A methionine on a short helix lay at the centre of the site considered here, on an SCP2 domain-containing protein from Anaerolineae. Its flexible, nonpolar side chain belonged to a largely hydrophobic patch, bordered by a strand and loop with backbone groups available for hydrogen bonding. The binder was a 116-residue nanobody. The structures and all effects on binding came from prediction, so they are plausible estimates and not measurements.

Target sequence: MRPRTCAQAIEGMALSLDPEQAGDMETVIQFHVSGEGGGEWYLTIQDGQCRCERGVAAKPALTITTPADVWLAIARKELSGAMALMTGKYKAQGKMGLLLKMDKIFSRPLTEADVAARGWLEE

Starting nanobody: QVQLQESGGGLVQAGGSLRLSCAASGNTSSIFLMGWYRQAPGKEREFVAGILGGSIYYADSVKGRFTISRDNAKNTVYLQMNSLKPEDTAVYYCAANVDGKLDWYWGQGTQVTVSS

Backbone model:
């Protein structure tokens, strides 16, 4: 997947939730994205599902504060998320154990139908 | 609630080796990241090596020369620095990041000076 915007990247994360890896997890991940294409989104994980909403959640377990271009580069696999964190390119606050699990939790491959219905990738 | 103590710094000739140690104490069960950063005079602090969730990462400038390792029983990380160069001269800081906090915990630093 190659998202063109952070909105697409974060929505793609929600679609990529692996219910087996999420188990009975109930949690909220908040994104504060700065710069062009920025904004606020939060992901709610519950009952093996993930919902992406615009705005600010009341009590997120994990908050990610990032420039839009940094998060896009991570989503496109152009920048290691771990290295970006360690070198200070973005910030995370809250339950850091959740941050470490994100690659495992959001690991379901998107289908061509998922992508085509949303217009993220060319054929 | 976490204290970090570095040791092992000193003066060494180019091509030499040093081993740094960082012992963590206090509420260490919440640490998810430990690593080494360095700051040369007039420069910003930069990442050197770190352990995050059991995975090891290095800055490009030290790959192949430096090795980070951990003794979980002692909550201690080590930095083996081989083939040292004058540009490695800096104050080396141990750092930790803990669950639920934005801020990092830092040690006091240990001076490494590499003479030509």

Numbering ran sequentially along each chain, without an antibody scheme. In the starting model, the central methionine, target Met86, met the binder's Leu33, Phe47 and Tyr57, while its backbone formed a hydrogen bond with binder Tyr37. Binder Phe32 and Leu52 lay against target Leu100. In CDR3, Asp99 and Gly100 hydrogen-bonded to the target backbone at Met96 and Gly94, respectively. Each variant was made by mutating the running best nanobody and was compared with it.

The first variant combined p.Asn97Leu, p.Gly100Tyr, p.Lys101Glu and p.Leu102Arg in CDR3 and was predicted to improve binding. Where asparagine had only grazed target Met96, leucine packed against both it and Leu85. Tyr100 kept the glycine's backbone hydrogen bond and added packing on target Gly94 and Lys95. Glu101 stayed peripheral, and Arg102 took over the contact with target Gln93. Greater burial of nonpolar surface probably helped, although no mutation was tested alone. This became the running best.

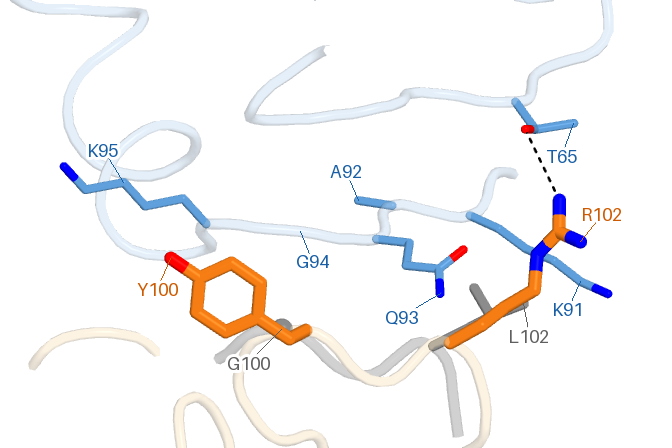
The p.Gly100Tyr and p.Leu102Arg mutations beside target Gln93, Gly94 and Lys95, with old side chains gray, new ones orange and target residues blue. Here and below, any dashes link polar atoms that lie close in one sampled model; the text goes by what most predictions agree on, which may be fewer bonds.

With p.Ile51Thr, p.Leu52Gly, p.Gly53Thr and p.Asp99Ile, predicted affinity decreased sharply. None of the new residues held a steady contact. Glycine gave up the leucine's packing on target Ala82, Met86 and Leu100, and isoleucine lacked the polar side chain for bonding to target Met96. Binder Tyr100 also lost its hydrogen bond, so both CDR2 and CDR3 appeared to loosen.

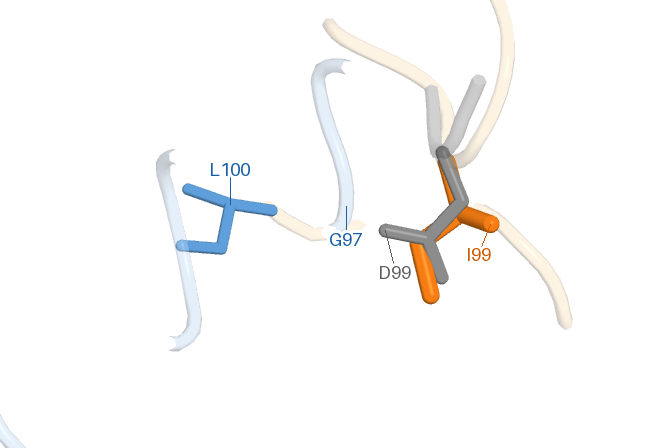
The p.Asp99Ile mutation near target Gly97 and Leu100, with the old binder laid onto the new pose.

The modelled interface deteriorated greatly after p.Phe32Ser, p.Leu52Gln and p.Asp99Asn. The phenyl ring in CDR1 had spanned target Met96, Leu99 and Leu100, whereas serine reached only Met96. Gln52 retained only target Leu100, and Asn99 touched Met96 without the hydrogen bond. Polar side chains were presumably poor cover for this oily surface.

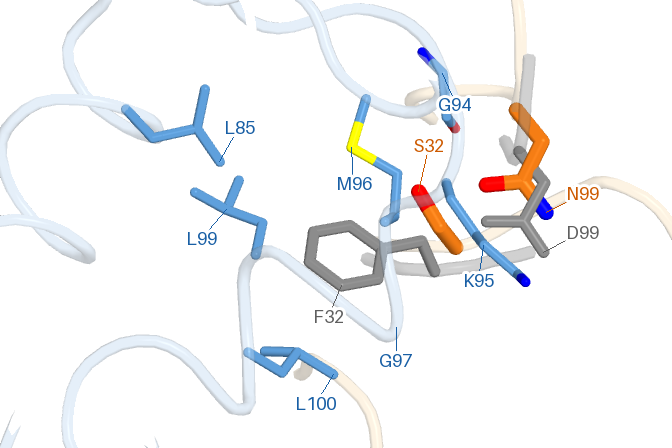
The p.Phe32Ser and p.Asp99Asn mutations near target Met96, Leu99 and Leu100.

For p.Phe32Leu, p.Leu52Pro, p.Tyr57Phe and p.Tyr100Leu, the predicted effect was negative. Phe57 preserved the tyrosine's contacts, but Leu32 no longer reached target Leu99, Pro52 left target Leu100, and the new leucine in CDR3 stopped packing on target Gly94. The replacements were all nonpolar, which suggested that reach and shape mattered too.

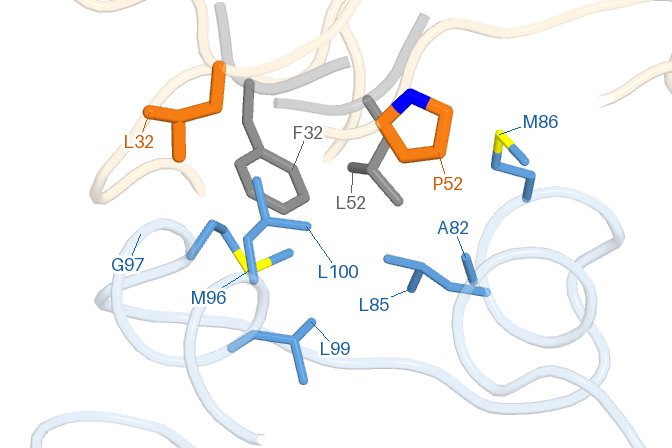
The p.Phe32Leu and p.Leu52Pro mutations among target Ala82, Met86, Leu99 and Leu100.

Together, p.Leu52Phe, p.Gly53Arg and p.Tyr100Trp were predicted to impair binding severely. Yet Phe52 kept the leucine's partners, Arg53 packed on target Leu100, and Trp100 extended to target Ala61. These contacts did not explain the result, though placing a charge beside a leucine may have been costly.

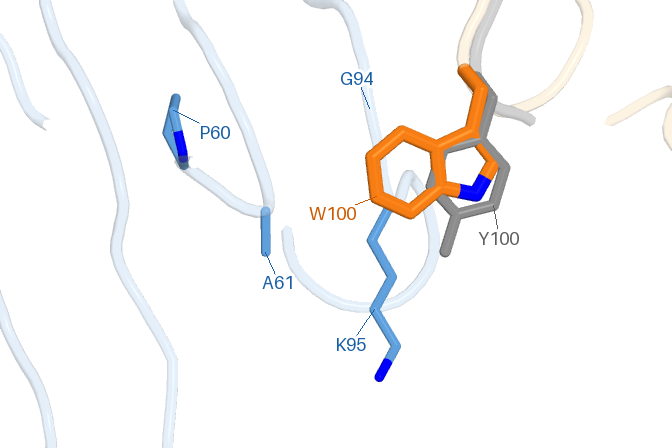
The p.Tyr100Trp mutation near target Ala61, Gly94 and Lys95.

The variant carrying p.Leu52Ser, p.Leu97Asn and p.Tyr100Phe showed a large decrease in predicted affinity. Ser52 merely brushed target Leu100, and the return to Asn97 undid the packing on target Leu85 and Met96. Since Phe100 kept the tyrosine's contacts, the polar replacements were the likelier cause.

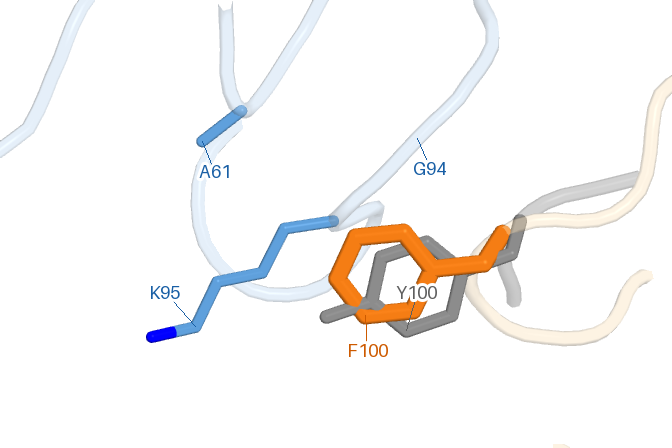
The p.Tyr100Phe mutation beside target Gly94 and Lys95.

After p.Ile51Pro, p.Tyr57Trp and p.Arg102Asn, the modelled interface deteriorated markedly. Pro51 moved against target Met86, and Asn102 still met target Gln93. However, Tyr57 had covered target Ala82, Met83 and Met86, and tryptophan kept only Met83. The larger ring may have fitted poorly along the helix, or proline may have distorted CDR2.

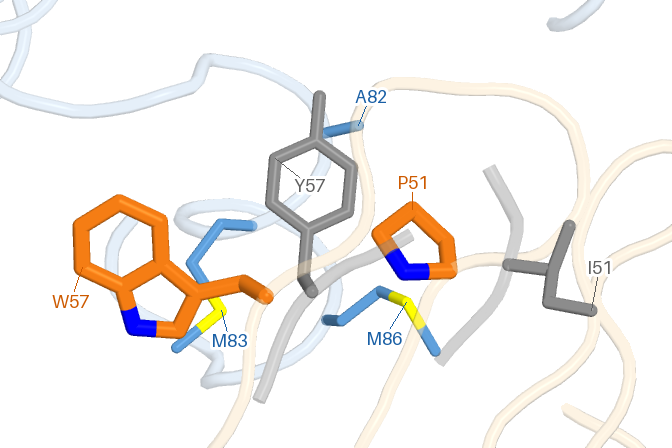
The p.Tyr57Trp and p.Ile51Pro mutations near target Ala82, Met83 and Met86, with the old binder laid onto the new pose.

Pairing p.Tyr57Ser with p.Arg102Leu had a strongly negative predicted effect. Leu102 added target Lys91 to its contact with Gln93, but Ser57 kept only target Met86, and binder Phe32 and Leu97 each lost some packing. Removing the ring probably left too much of the helix uncovered.

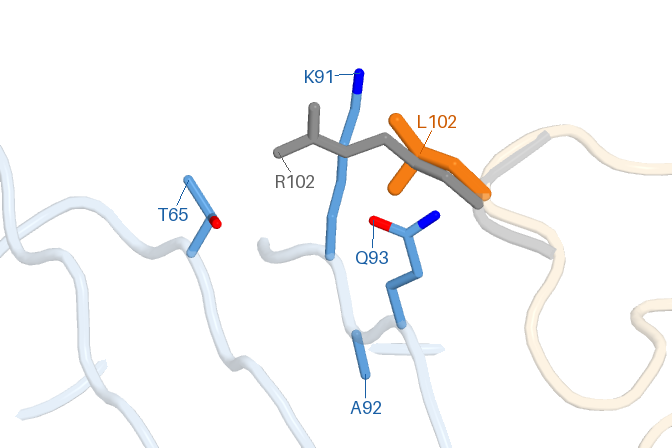
The p.Arg102Leu mutation beside target Lys91 and Gln93.

Predicted affinity fell steeply with p.Phe32Tyr, p.Leu52Phe, p.Gly53Trp and p.Arg102Lys. Trp53 packed on target Met96, Gly97 and Leu100, and Lys102 reached target Lys91. Meanwhile, Tyr32 lost both target leucines, Phe52 exchanged target Ala82 and Leu100 for Leu85, and binder Leu97 left Met96. The added bulk seemed to displace existing packing.

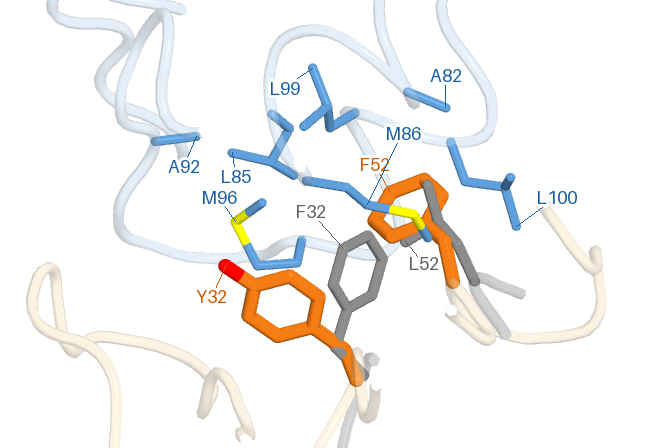
The p.Leu52Phe and p.Phe32Tyr mutations near target Leu85, Met86, Met96 and Leu100.

Introducing p.Gly50Ile, p.Ile51Val and p.Tyr100Phe was predicted to impair binding substantially. Phe100 retained the tyrosine's contacts, and Val51 made none that lasted. Ile50 packed on target Met86, which glycine had hardly touched, but binder Leu33 lost that methionine and Phe47 lost target Thr87. Glycine may have been leaving room for the helix.

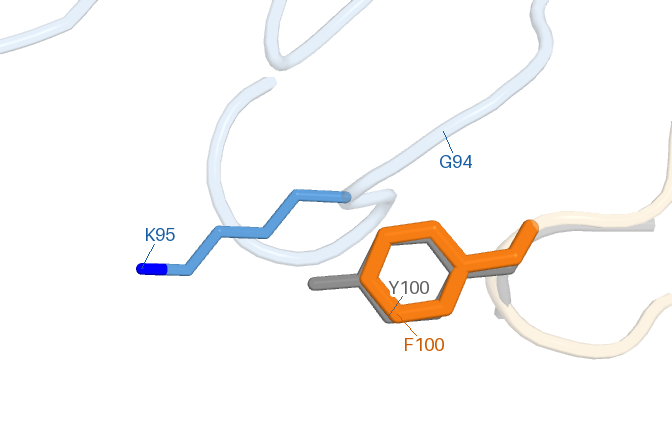
The p.Tyr100Phe mutation next to target Gly94 and Lys95.

The set p.Tyr57His, p.Tyr58Phe, p.Asp99Tyr and p.Tyr100Trp lowered predicted affinity. His57 no longer covered target Ala82, while position 58 remained marginal. Tyr99 packed on target Met96 in place of the aspartate's hydrogen bond. A new bond from the backbone of Trp100 to target Gln93 apparently did not compensate.

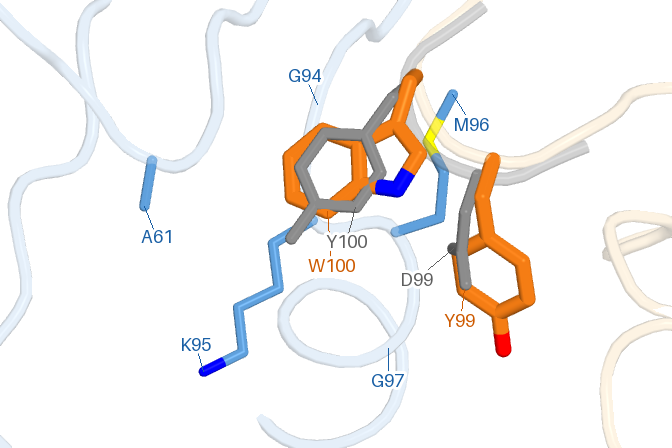
The p.Tyr100Trp and p.Asp99Tyr mutations along target Gly94, Lys95 and Met96.

With p.Leu52Ile and p.Val98Leu, the modelled interface improved. Ile52 met target Ala82, Met86 and Leu100 just as leucine had, and Leu98, like valine, only skimmed target Met96. The unchanged partners offered no clear explanation, though different branching could have refined the fit. Both mutations entered the running best, in which the backbone of Tyr100 also bonded to target Gln93.

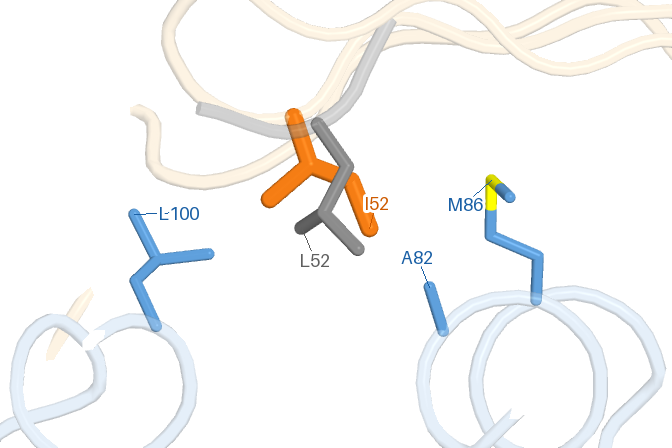
The p.Leu52Ile mutation among target Ala82, Met86 and Leu100.

The predicted effect of p.Asp99Thr with p.Glu101Ala was negative. Thr99 bonded to target Met96 through its backbone instead of its side chain. Ala101, replacing a peripheral glutamate, packed on Met96 and took over the bond to target Gly94, while Tyr100 lost its bonds to Gln93 and Gly94. CDR3 seemed to have shifted into a less favorable alignment.

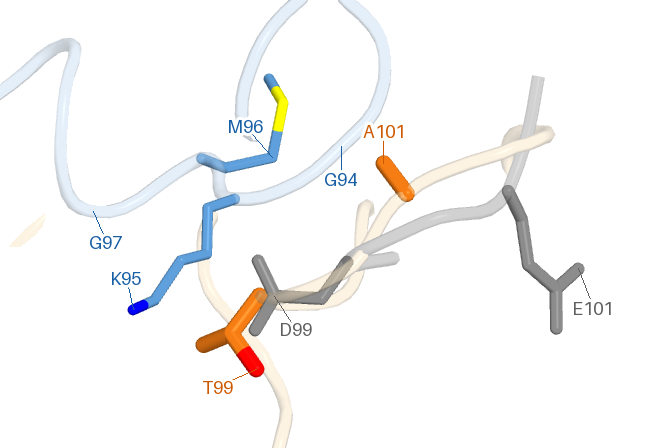
The p.Asp99Thr and p.Glu101Ala mutations along target Gly94, Lys95 and Met96.

Combining p.Phe32Trp, p.Leu98Trp and p.Tyr100Phe caused a large drop in predicted affinity. Neither tryptophan gained a partner, and Phe100 lost all of the tyrosine's steady contacts with target Gln93, Gly94 and Lys95. Phenylalanine had stayed in place there in earlier variants, so the bulky tryptophans may have disturbed the loop.

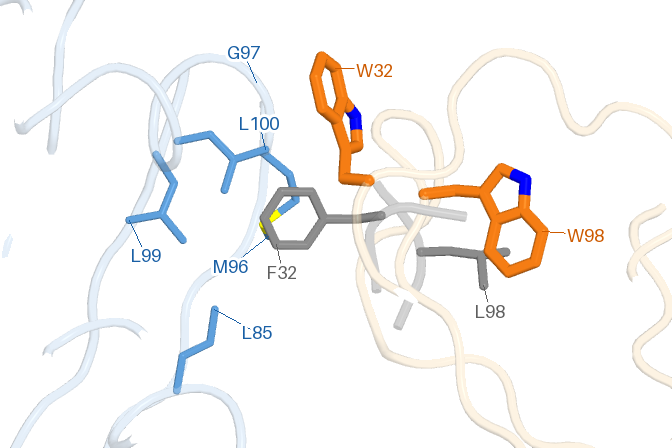
The p.Phe32Trp and p.Leu98Trp mutations near target Met96 and Leu100.

For p.Thr28Val, p.Leu33Ile and p.Trp104Phe, predicted affinity increased. Ile33 packed on target Leu85 as well as the leucine's partner, Met86, although binder Ile52 lost target Ala82. Position 28 still had no steady contact, and position 104 still only grazed the helix. Wider nonpolar packing at position 33 was a plausible but unisolated cause. All three mutations were carried forward.

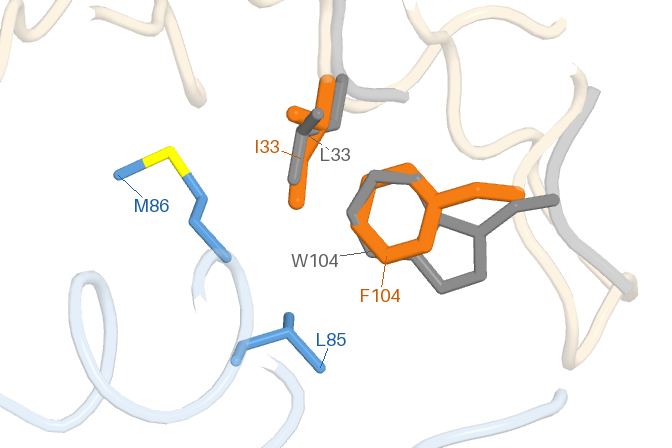
The p.Leu33Ile and p.Trp104Phe mutations beside target Leu85 and Met86.

The modelled interface deteriorated severely with p.Gly53Trp, p.Asp99Val, p.Tyr100Trp and p.Glu101Asn. Trp53 gained packing on target Leu100, and Asn101 stayed peripheral. Val99, however, lost the hydrogen bond to target Met96, and Trp100 lost the bond to Gly94 and the packing on Lys95. Binder Leu97 also withdrew, suggesting that CDR3's polar and nonpolar contacts supported each other.

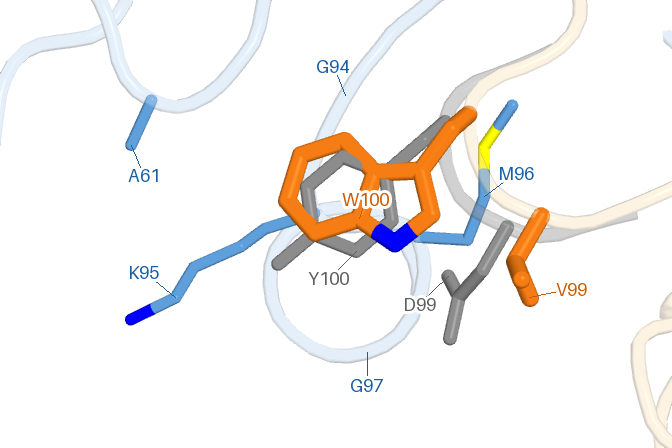
The p.Tyr100Trp and p.Asp99Val mutations near target Gly94, Lys95 and Met96.

A variant with p.Asp99Pro and p.Phe104Tyr was predicted to impair binding greatly. Tyr104 remained marginal. Pro99 formed a backbone bond to target Gly94 but lacked the aspartate's bond to Met96. Binder Leu97 left target Leu85 and Met96, and Tyr100 lost its bond to Gln93, possibly because the rigid proline reshaped the loop.

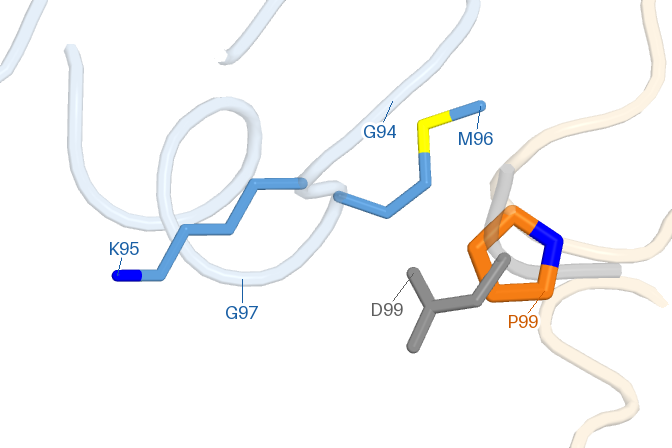
The p.Asp99Pro mutation beside target Gly94 and Met96.

The mutations p.Tyr58Trp, p.Asp99Thr, p.Tyr100Trp and p.Arg102Asn had a strongly negative predicted effect. Trp58, like tyrosine, scarcely reached target Met83. The hydrogen bonds from position 99 to target Met96 and from position 100 to Gln93 disappeared, and the shorter Asn102 missed target Lys91. Binder Leu97 again lost its packing, consistent with a loosened CDR3.

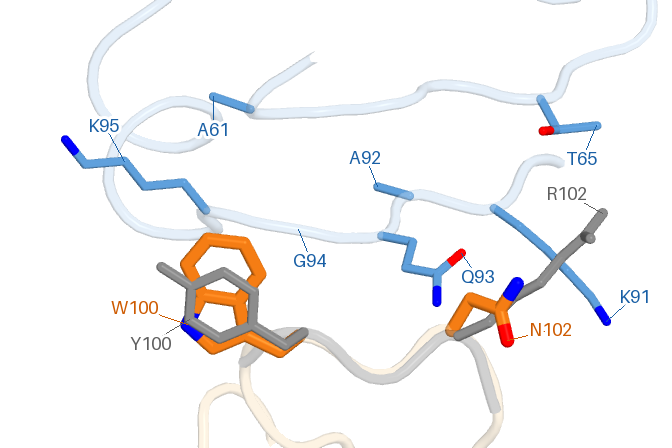
The p.Tyr100Trp and p.Arg102Asn mutations along target Lys91, Gln93, Gly94 and Lys95.

The best design overall was therefore the running best established by p.Thr28Val, p.Leu33Ile and p.Trp104Phe, which also retained p.Leu52Ile, p.Asn97Leu, p.Val98Leu, p.Gly100Tyr, p.Lys101Glu and p.Leu102Arg. It was predicted to bind far better than the starting nanobody. Its interface was modelled with confidence and included a salt bridge between binder Asp103 and target Lys91.

Final nanobody: QVQLQESGGGLVQAGGSLRLSCAASGNVSSIFIMGWYRQAPGKEREFVAGIIGGSIYYADSVKGRFTISRDNAKNTVYLQMNSLKPEDTAVYYCAALLDYERDFYWGQGTQVTVSS

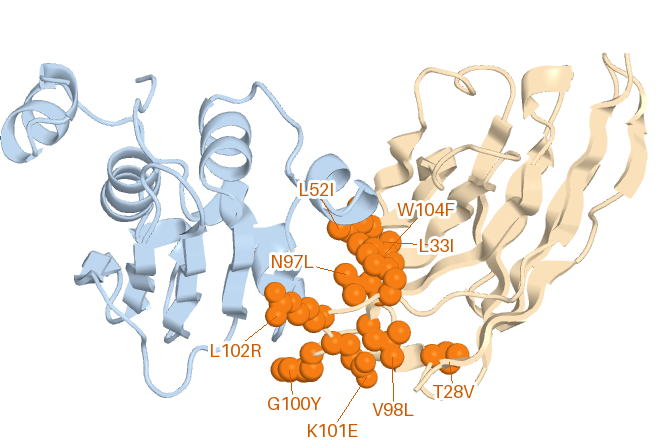
The final complex, with the target pale blue, the binder pale orange and side chains that differ from the start as orange spheres.

Because mutations always came in groups, the preferences at single positions remained inferences. The predictions favored close nonpolar coverage of the target helix around Met86, with branched aliphatic side chains at binder positions 33 and 52, aromatic rings at Phe47 and Tyr57, and a hydrogen bond from Tyr37 to the target backbone. Binder Phe32 suited target Met96, Leu99 and Leu100, while binder Leu97 bridged target Leu85 and Met96. Along the target's strand and loop, they favored Asp99 bonding to the Met96 backbone, Tyr100 combining backbone bonds with packing on Gly94 and Lys95, and Arg102 and Asp103 meeting Lys91.

The predictions disfavored small or polar replacements at binder positions 32, 52, 57 and 97, larger rings at 32, 57 and 100, and side chains in place of Gly50 or Gly53. Every variant that replaced Asp99 also fared worse. On this target, the predicted gains came with well-fitted nonpolar side chains and with CDR3's hydrogen bonds left intact.